Mutational analysis of a minibinder against a Bacillales pyridoxamine 5'-phosphate oxidase-related protein

The site on this pyridoxamine 5'-phosphate oxidase-related protein from Bacillales poses a problem of mixed chemistry. Aromatic and aliphatic side chains lie among charged residues, polar loops and strand backbone. An 80-residue minibinder must cover the nonpolar surface while finding partners for the polar groups it takes away from water. All structures and effects described here are computed, not measured.

Target sequence: MKIIRDRGEVDMEKLLKKSLFAHLATVEENVPRDSPVWFLWEEGKLWIIGDVNTDSFPRRIEAEPQCAVGIVEYDQRTGKVIHIGFRGAGEVVSFDQDRANRLLTRYLGADQDKWDPRFTSFGKTAILISITPETVVVRDQSYKVLE

Starting binder sequence: QVTVEDARAEGVEFDDGQFNGALFSHLLEFSEEAKAQGLSAEATYQAYKAKYPNTDEFDDELLRAILRVLFGLPADELSQ

Structure prediction before any mutation:
């Protein structure tokens, strides 16, 4: 994995633990598709929950593994703008309830009694997408908020 | 057993949003319990809302469509 940093000191690992949306870019027959998804950064990979029957990105990744992932943190109050762009290969792998729970905890919080009940009922068609980054670009585009 | 494909054939429209599969699996499990109790599709919907009252912003039309198809009814009667 090659990491390219545009402006110095962004802590990529800390940013990737935030409950941001990832924009998963996939291709089918040379047509790009953007899928906003929840993600987990773990073991040097991006992990995404999917379902082979209701989501279309699993079949697109099986046909064309090359994908890209964009993640943006923006805080209008402070002028913070961080872009992370991944390019690499995706793979459809078996569902792992423990990994899925770690992913879901980042968005839903630690108290599972407060989760929407759908998130406790993954069936046999649930899968994970595993994205192995080949390149990662980290860009600090922050600006000064004037008084 | 009713599948997502069967539900689509009966007129259920899943959007492109993540987690619709998890929603379907959850409602399948809930409906099996409700059927064992002899509930109708509408009674099951009411029981679901009573058990999970914090889902008020849940898409009620999608919820009803899935439950109706799981009970062998057409999805297109949701607004009734």
């Amino acid at each position: 994995m090659k990491i390219i940093r545009d402006r110095g000191e962004v802590d990529m690992e800390k940013l990737l633990k935030k409950s941001l949306f990832a924009h998963l870019a996939t291709v089918e027959e040379n047509v790009p598709r953007d899928s906003p998804v929840w993600f987990l950064w773990e073991e040097g990979k991006l992990w995404i929950i999917g379902d082979v029957n209701t989501d279309s990105f699993p079949r697109r990744i099986e046909a064309e593994p090359q994908c890209a992932v964009g993640i943006v943190e923006y805080d209008q109050r402070t002028g913070k703008v961080i872009h992370i762009g991944f390019r690499g290969a995706g793979e459809v792998v078996s569902f792992d309830q423990d990994r899925a729970n770690r992913l879901l905890t980042r968005y839903l919080g630690a108290d599972q009694d407060k989760w929407d009940p759908r998130f406790t009922s993954f069936g046999k068609t649930a899968i994970l997408i595993s994205i192995t980054p080949e390149t990662v670009v980290v860009r600090d585009q922050s600006y000064k908020v004037l008084e | 057993q009713v599948t997502v494909e069967d539900a689509r054939a009966e007129g259920v429209e899943f959007d492109d949003g993540q987690f619709n599969g998890a929603l379907f699996s959850h409602l399948l499990e809930f409906s099996e319990e409700a059927k064992a109790q002899g509930l109708s599709a509408e009674a099951t919907y009411q029981a679901y809302k009573a058990k999970y009252p914090n889902t008020d912003e849940f898409d009620d039309e999608l919820l009803r469509a899935i439950l109706r198809v799981l009970f062998g009814l057409p999805a297109d009667e949701l607004s009734q």

At the outset, binder F19 lies against target W38, I49, L104, F119 and F122, while its neighbor Q18 hydrogen bonds to target backbone. The binder's first helix meets target N53 and T54, and its second runs past target P117, R118, S121 and F122. All mutations are in the binder, and each variant is compared with the parent sequence, the best design up to that point.

1. Introduced into the binder, F19H, L23K and H26K give a predicted affinity that is severely compromised. The complex can no longer be modelled reliably. Histidine brings polarity to the hydrophobic surroundings of loop residue 19, and two lysines replace second-helix residues that rested on the positively charged target R118. Either poor burial or charge repulsion could be responsible.

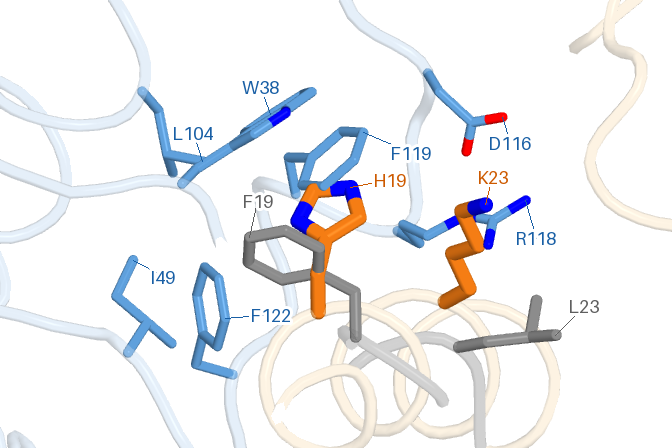
F19H and L23K laid onto the parent's pose near target W38, R118, F119 and F122, with old side chains gray, new ones orange and target residues blue. Here and below, any dashes link polar atoms that lie close in one sampled model; some don't hold up in repeat predictions, and the text doesn't count them.

2. Predicted effect on affinity, G17F, S25P and F58Y: strongly detrimental. The original residues only graze the target, G17 at D55, S25 at S121 to G123, and F58 at D116 and R118. The variant has no dependable binding mode. Losing a flexible loop glycine or placing proline within the second helix may distort the backbone, although neither change is tested alone.

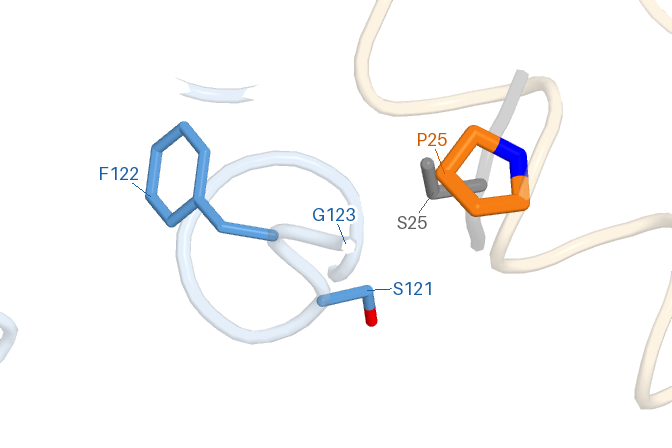
S25P beside target S121, F122 and G123.

3. Variant E29Y/Y52D/F58M is predicted to be strongly affinity-lowering, and its position on the target becomes uncertain. Binder E29 and F58 are peripheral, but the ring of loop residue Y52 lies against target P117. Aspartate cannot reproduce that aromatic contact with proline, which is one possible cause among the three mutations.

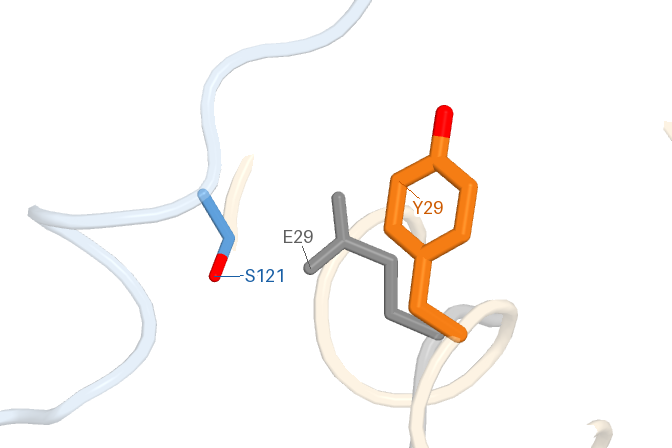
E29Y laid onto the parent's pose beside target S121.

4. Together, A22V, Y52F and F58M give a modelled affinity that is greatly reduced, with no well-defined complex. Binder A22 contacts target F122 from the second helix, where a β-branched valine may fit poorly. Y52F keeps the ring that meets target P117 but loses its hydroxyl, and F58M removes a ring from the fourth helix. Their contributions cannot be separated.

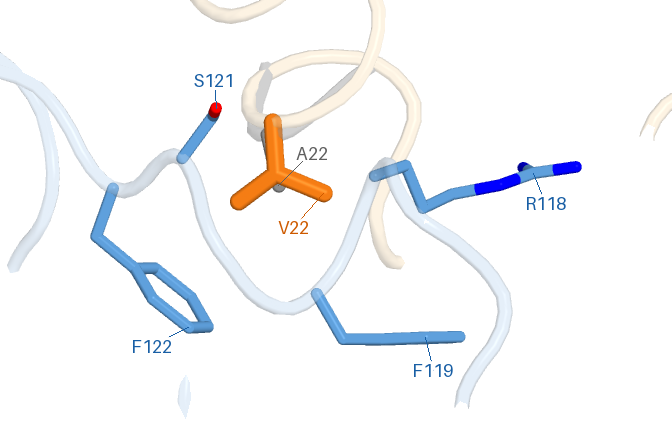
A22V among target R118, F119, S121 and F122.

5. Expected effect on affinity, R8W, Q18W and E29N: highly detrimental. No reliable placement emerges. In the parent, binder R8 hydrogen bonds to the backbone of target N53, while Q18 touches target V37 and bonds to the backbone of W38 and I49. Bulky, rigid tryptophans are unlikely to preserve the geometry of these bonds.

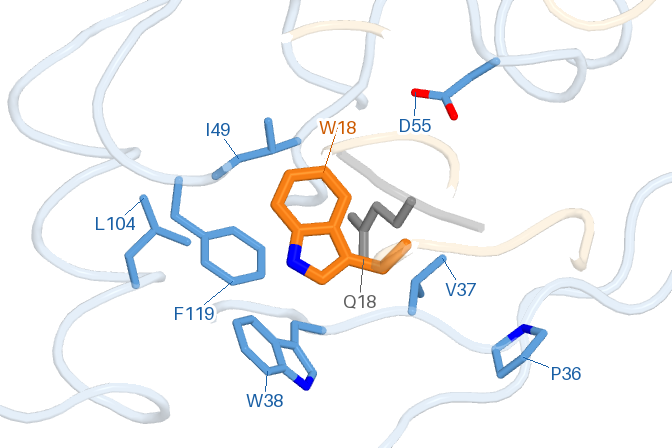
Q18W near target V37, W38, I49 and D55.

6. Variant E29N is predicted to be affinity-lowering. Binder E29 only brushes target S121, yet the bound arrangement becomes uncertain without it. The contacts do not explain this, though asparagine's weaker helix preference may matter. The loss is smaller than in variant 5, suggesting that at least one tryptophan there adds a cost.

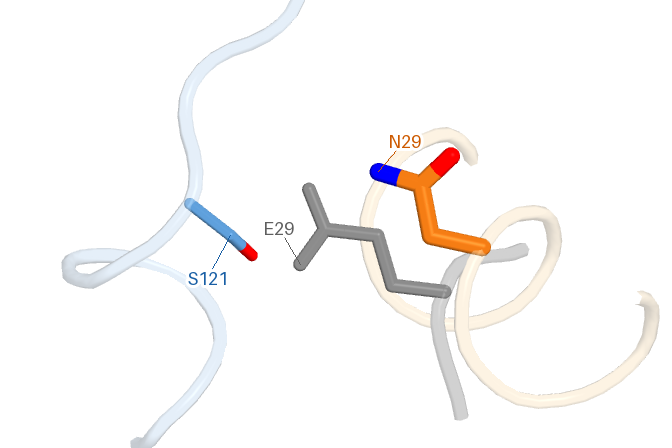
E29N beside target S121.

7. Introduced into the binder, Q18N, A22R and L23A give a predicted affinity that is much diminished, and the model cannot settle on a complex. The shorter amide at 18 may fail to reach the backbone of target W38 and I49. Arginine puts bulk and charge beside target F122, and alanine gives up most of the surface that met target R118. Any of these could contribute.

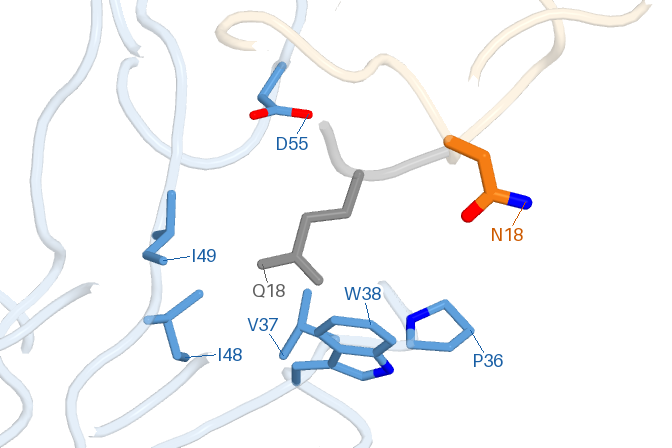
Q18N laid onto the parent's pose near target V37, W38 and I49.

8. Predicted effect on affinity, F19L: strongly detrimental. Leucine remains hydrophobic, but the variant has no trustworthy position on the target. Three of the residues surrounding binder F19, target W38, F119 and F122, are aromatic. The pocket therefore seems to need the size and flat face of a ring as well as nonpolar character.

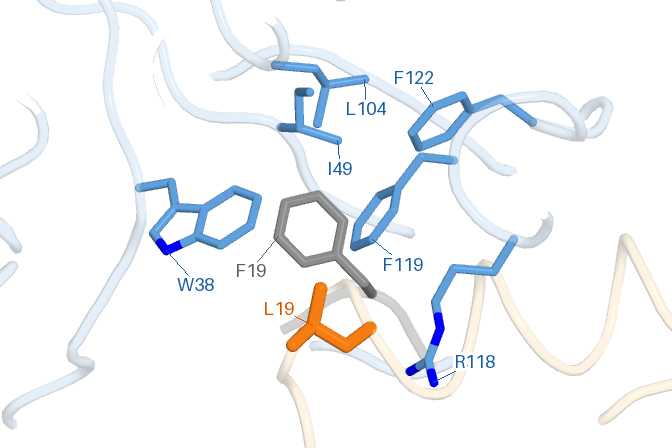
F19L laid onto the parent's pose among target W38, I49, L104, F119 and F122.

9. Variant F19N is predicted to be severely affinity-lowering, also without a reliable binding mode. A small polar amide would leave the same pocket underfilled and be costly to remove from water. With variant 8, this points to F19 as a hydrophobic anchor.

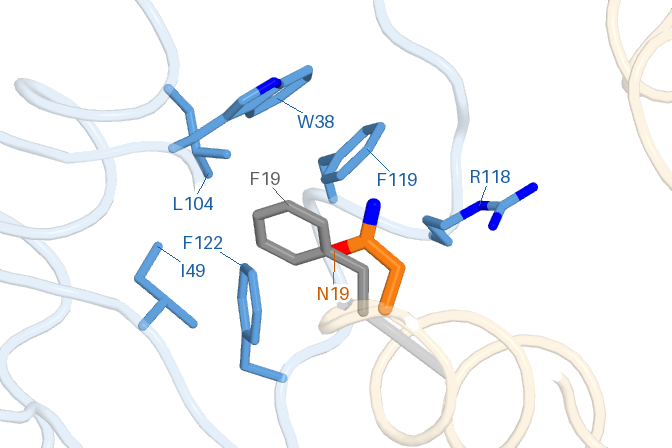
F19N laid onto the parent's pose among target W38, I49, L104, F119 and F122.

10. Introduced into the third helix, Y48V gives a predicted affinity that is improved. Tyrosine only skims target P117, and valine makes no persistent contact, but the binder shifts. Its F14 now meets target T54, and its D16 hydrogen bonds to the backbone of target S56, albeit near the like charge of target D55. Binder H26 leaves target R118. The smaller side chain probably helps indirectly, by allowing a different seating. This variant becomes the parent sequence.

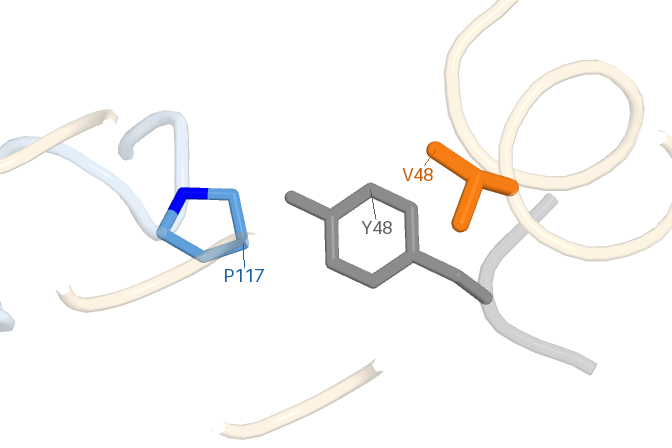
Y48V near target P117.

11. Expected effect on affinity, F14Y: highly detrimental. The mutation adds only a hydroxyl to the loop phenylalanine resting on target T54, yet the complex is no longer predicted with confidence. The ring tip may lack room or a polar partner, though this contact alone does not account for so large a loss.

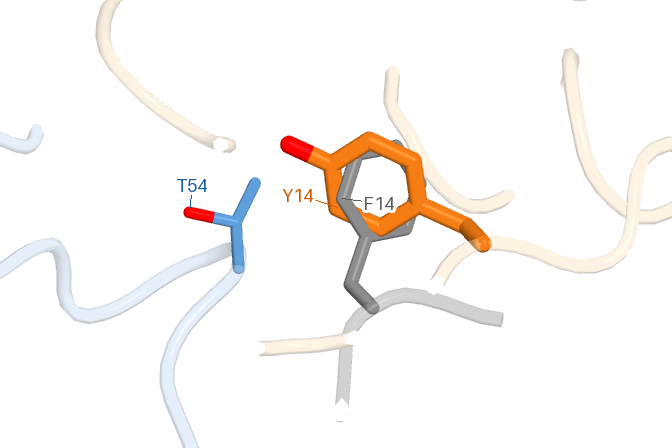
F14Y beside target T54.

12. Variant N20Q is predicted to be affinity-lowering. Either amide, at the start of the second helix, only grazes target T54. Elsewhere, binder H26, K51 and Y52 gain contacts with target R118, P117 and D116, respectively. However, the parent's salt bridges from binder D16 to target R60 and from binder D59 to target R118 are lost. The new packing apparently fails to compensate for them.

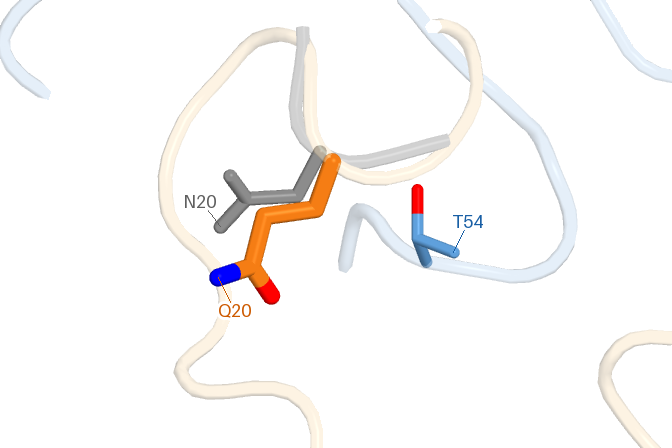
N20Q beside target T54.

13. Introduced into the binder, L23P gives a predicted affinity that is severely compromised, with no dependable placement. Leucine lies against target R118, whose side chain has a nonpolar stem. Proline offers less reach and lacks a backbone NH, so it may both remove that contact and disturb the second helix.

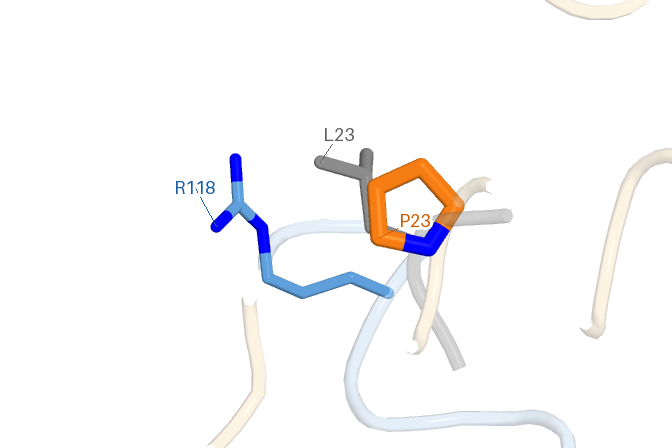
L23P beside target R118.

14. Predicted effect on affinity, V4Y: strongly detrimental. Tyrosine still contacts target N53 and T54 from the first helix, but binder R8 loses its hydrogen bond to N53, and binder D59 loses its salt bridge to target R118. Binder H26 gains contact with R118, and binder E29 bonds to target S121. The larger ring may push the binder out of register.

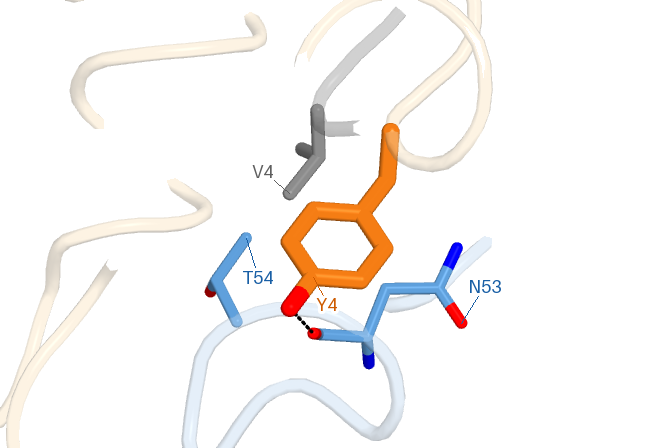
V4Y against target N53 and T54.

15. Variant R8S/N20V/L23W is predicted to be strongly affinity-lowering, and its binding mode is unresolved. Serine is probably too short to replace arginine's bond to target N53. Valine removes a polar group near target T54, and tryptophan may crowd target R118. The loss cannot be assigned to one mutation.

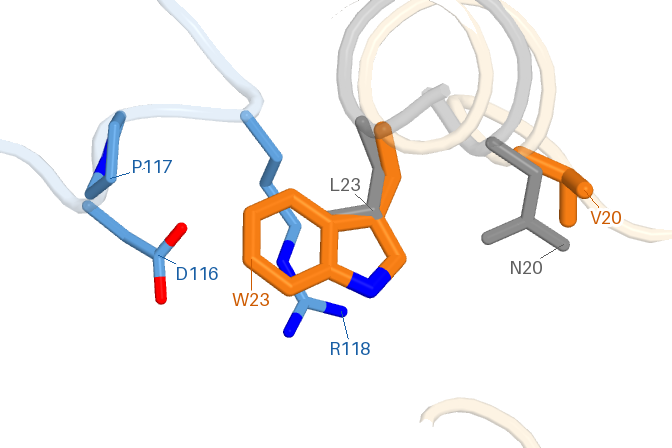
L23W and N20V, with target D116, P117 and R118.

16. Together, A22P, S25N and E42R give a modelled affinity that is improved. Binder P22 retains contact with target F122 and adds R118; it lies in the first turn of its helix, where proline is often tolerated. Binder N25 rests on target S121 and hydrogen bonds to its backbone, where serine was barely in contact. Position 42 has no steady target contact before or after. Binder D16 also ceases to crowd the like-charged target D55. The credit cannot be divided, and all three mutations enter the parent sequence.

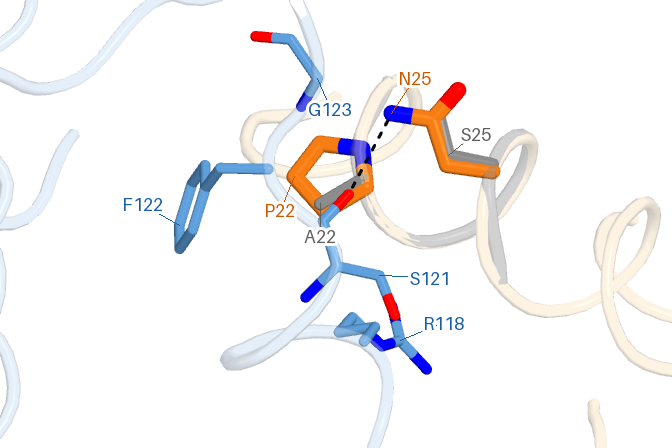
A22P and S25N beside target R118, S121, F122 and G123.

17. Expected effect on affinity, D56S: beneficial. Neither residue at this binder loop position makes lasting contact with the target. The visible change is at binder P22, which trades target R118 for S121. Removing a negative charge may adjust the loop or the overall electrostatics, but the contacts leave the cause open. D56S joins the parent sequence.

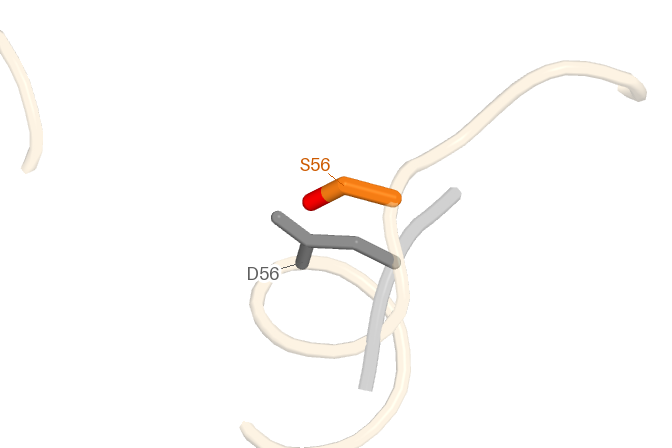
D56S, with no target residue close enough to be drawn.

18. Variant V48Y is predicted to be affinity-lowering. The restored tyrosine again skims target P117. Binder P22 regains target R118, binder H26 meets target S121, and binder N54 bonds to the backbone of target K114. These additions do not explain the decline, but the result agrees with variant 10: valine is favored over tyrosine in both backgrounds.

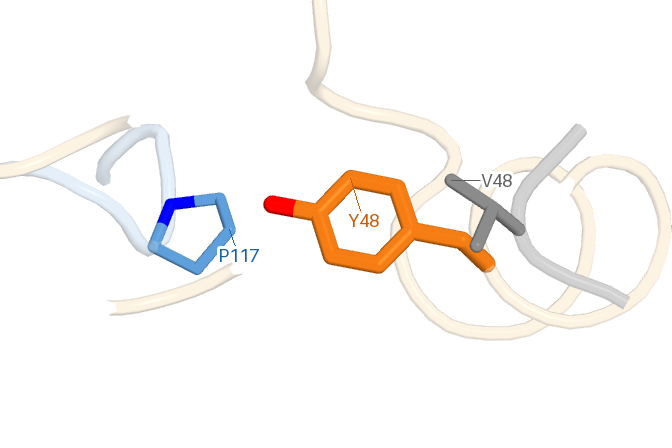
V48Y near target P117.

19. Introduced into the binder, N25Y, L39M and Q46E give a predicted affinity that is compromised. Tyrosine hydrogen bonds to target T125 in place of asparagine's bond to the S121 backbone, and binder P22 regains target R118. Positions 39 and 46 stay clear of the target. The exchanged bond is a plausible cause, but indirect effects of the other two mutations remain possible.

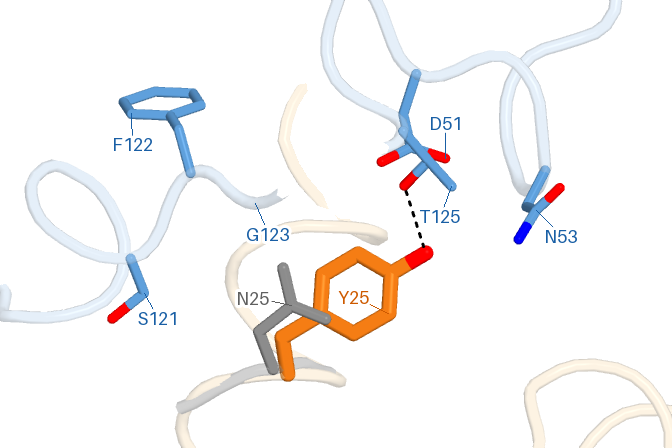
N25Y near target S121, F122, G123 and T125.

The best design is variant 17, which carries A22P, S25N, E42R, Y48V and D56S. Its interface is modelled with confidence, and its predicted affinity is far better than that of the starting binder.

Final binder sequence: QVTVEDARAEGVEFDDGQFNGPLFNHLLEFSEEAKAQGLSARATYQAVKAKYPNTSEFDDELLRAILRVLFGLPADELSQ

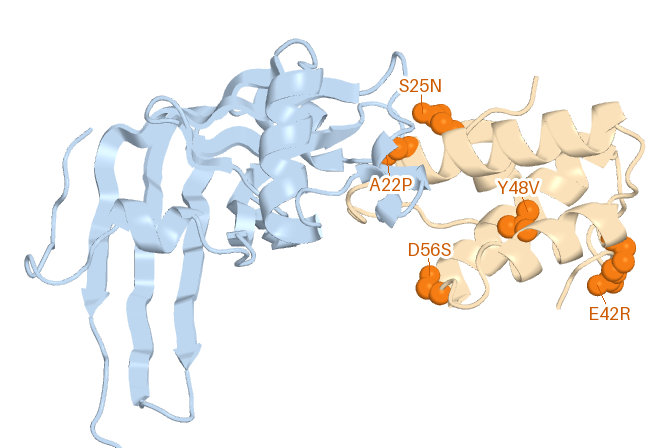
The whole final complex, with the target pale blue, the binder pale orange and side chains that differ from the start as orange spheres.

For this target, the predictions favor phenylalanine at binder position 19, filling the pocket of target W38, I49, L104, F119 and F122; neither leucine nor asparagine substitutes. Along target N53 and T54, they favor a compact valine at binder position 4, phenylalanine at 14 and asparagine at 20. Along target P117 to F122, the preferred binder presents P22, L23, H26 and Y52 as packing surfaces, with L23 the only one tested alone.

Polar groups complete the modelled interface. Binder R8, Q18 and N25 hydrogen bond to target backbone, and the backbone of binder G21 bonds to target T54. Binder D15 and D16 pair with target R33, and binder D59 with target R118. Most of these assignments rest on the structure or on combined mutations, and are correspondingly less certain.

At the margins and beyond, the predictions favor glutamate over asparagine at binder position 29, valine over tyrosine at 48, and serine over aspartate at 56. They disfavor tyrosine at 4 or 14, proline at 23, and changes that gain peripheral contacts at the expense of established salt bridges and backbone hydrogen bonds.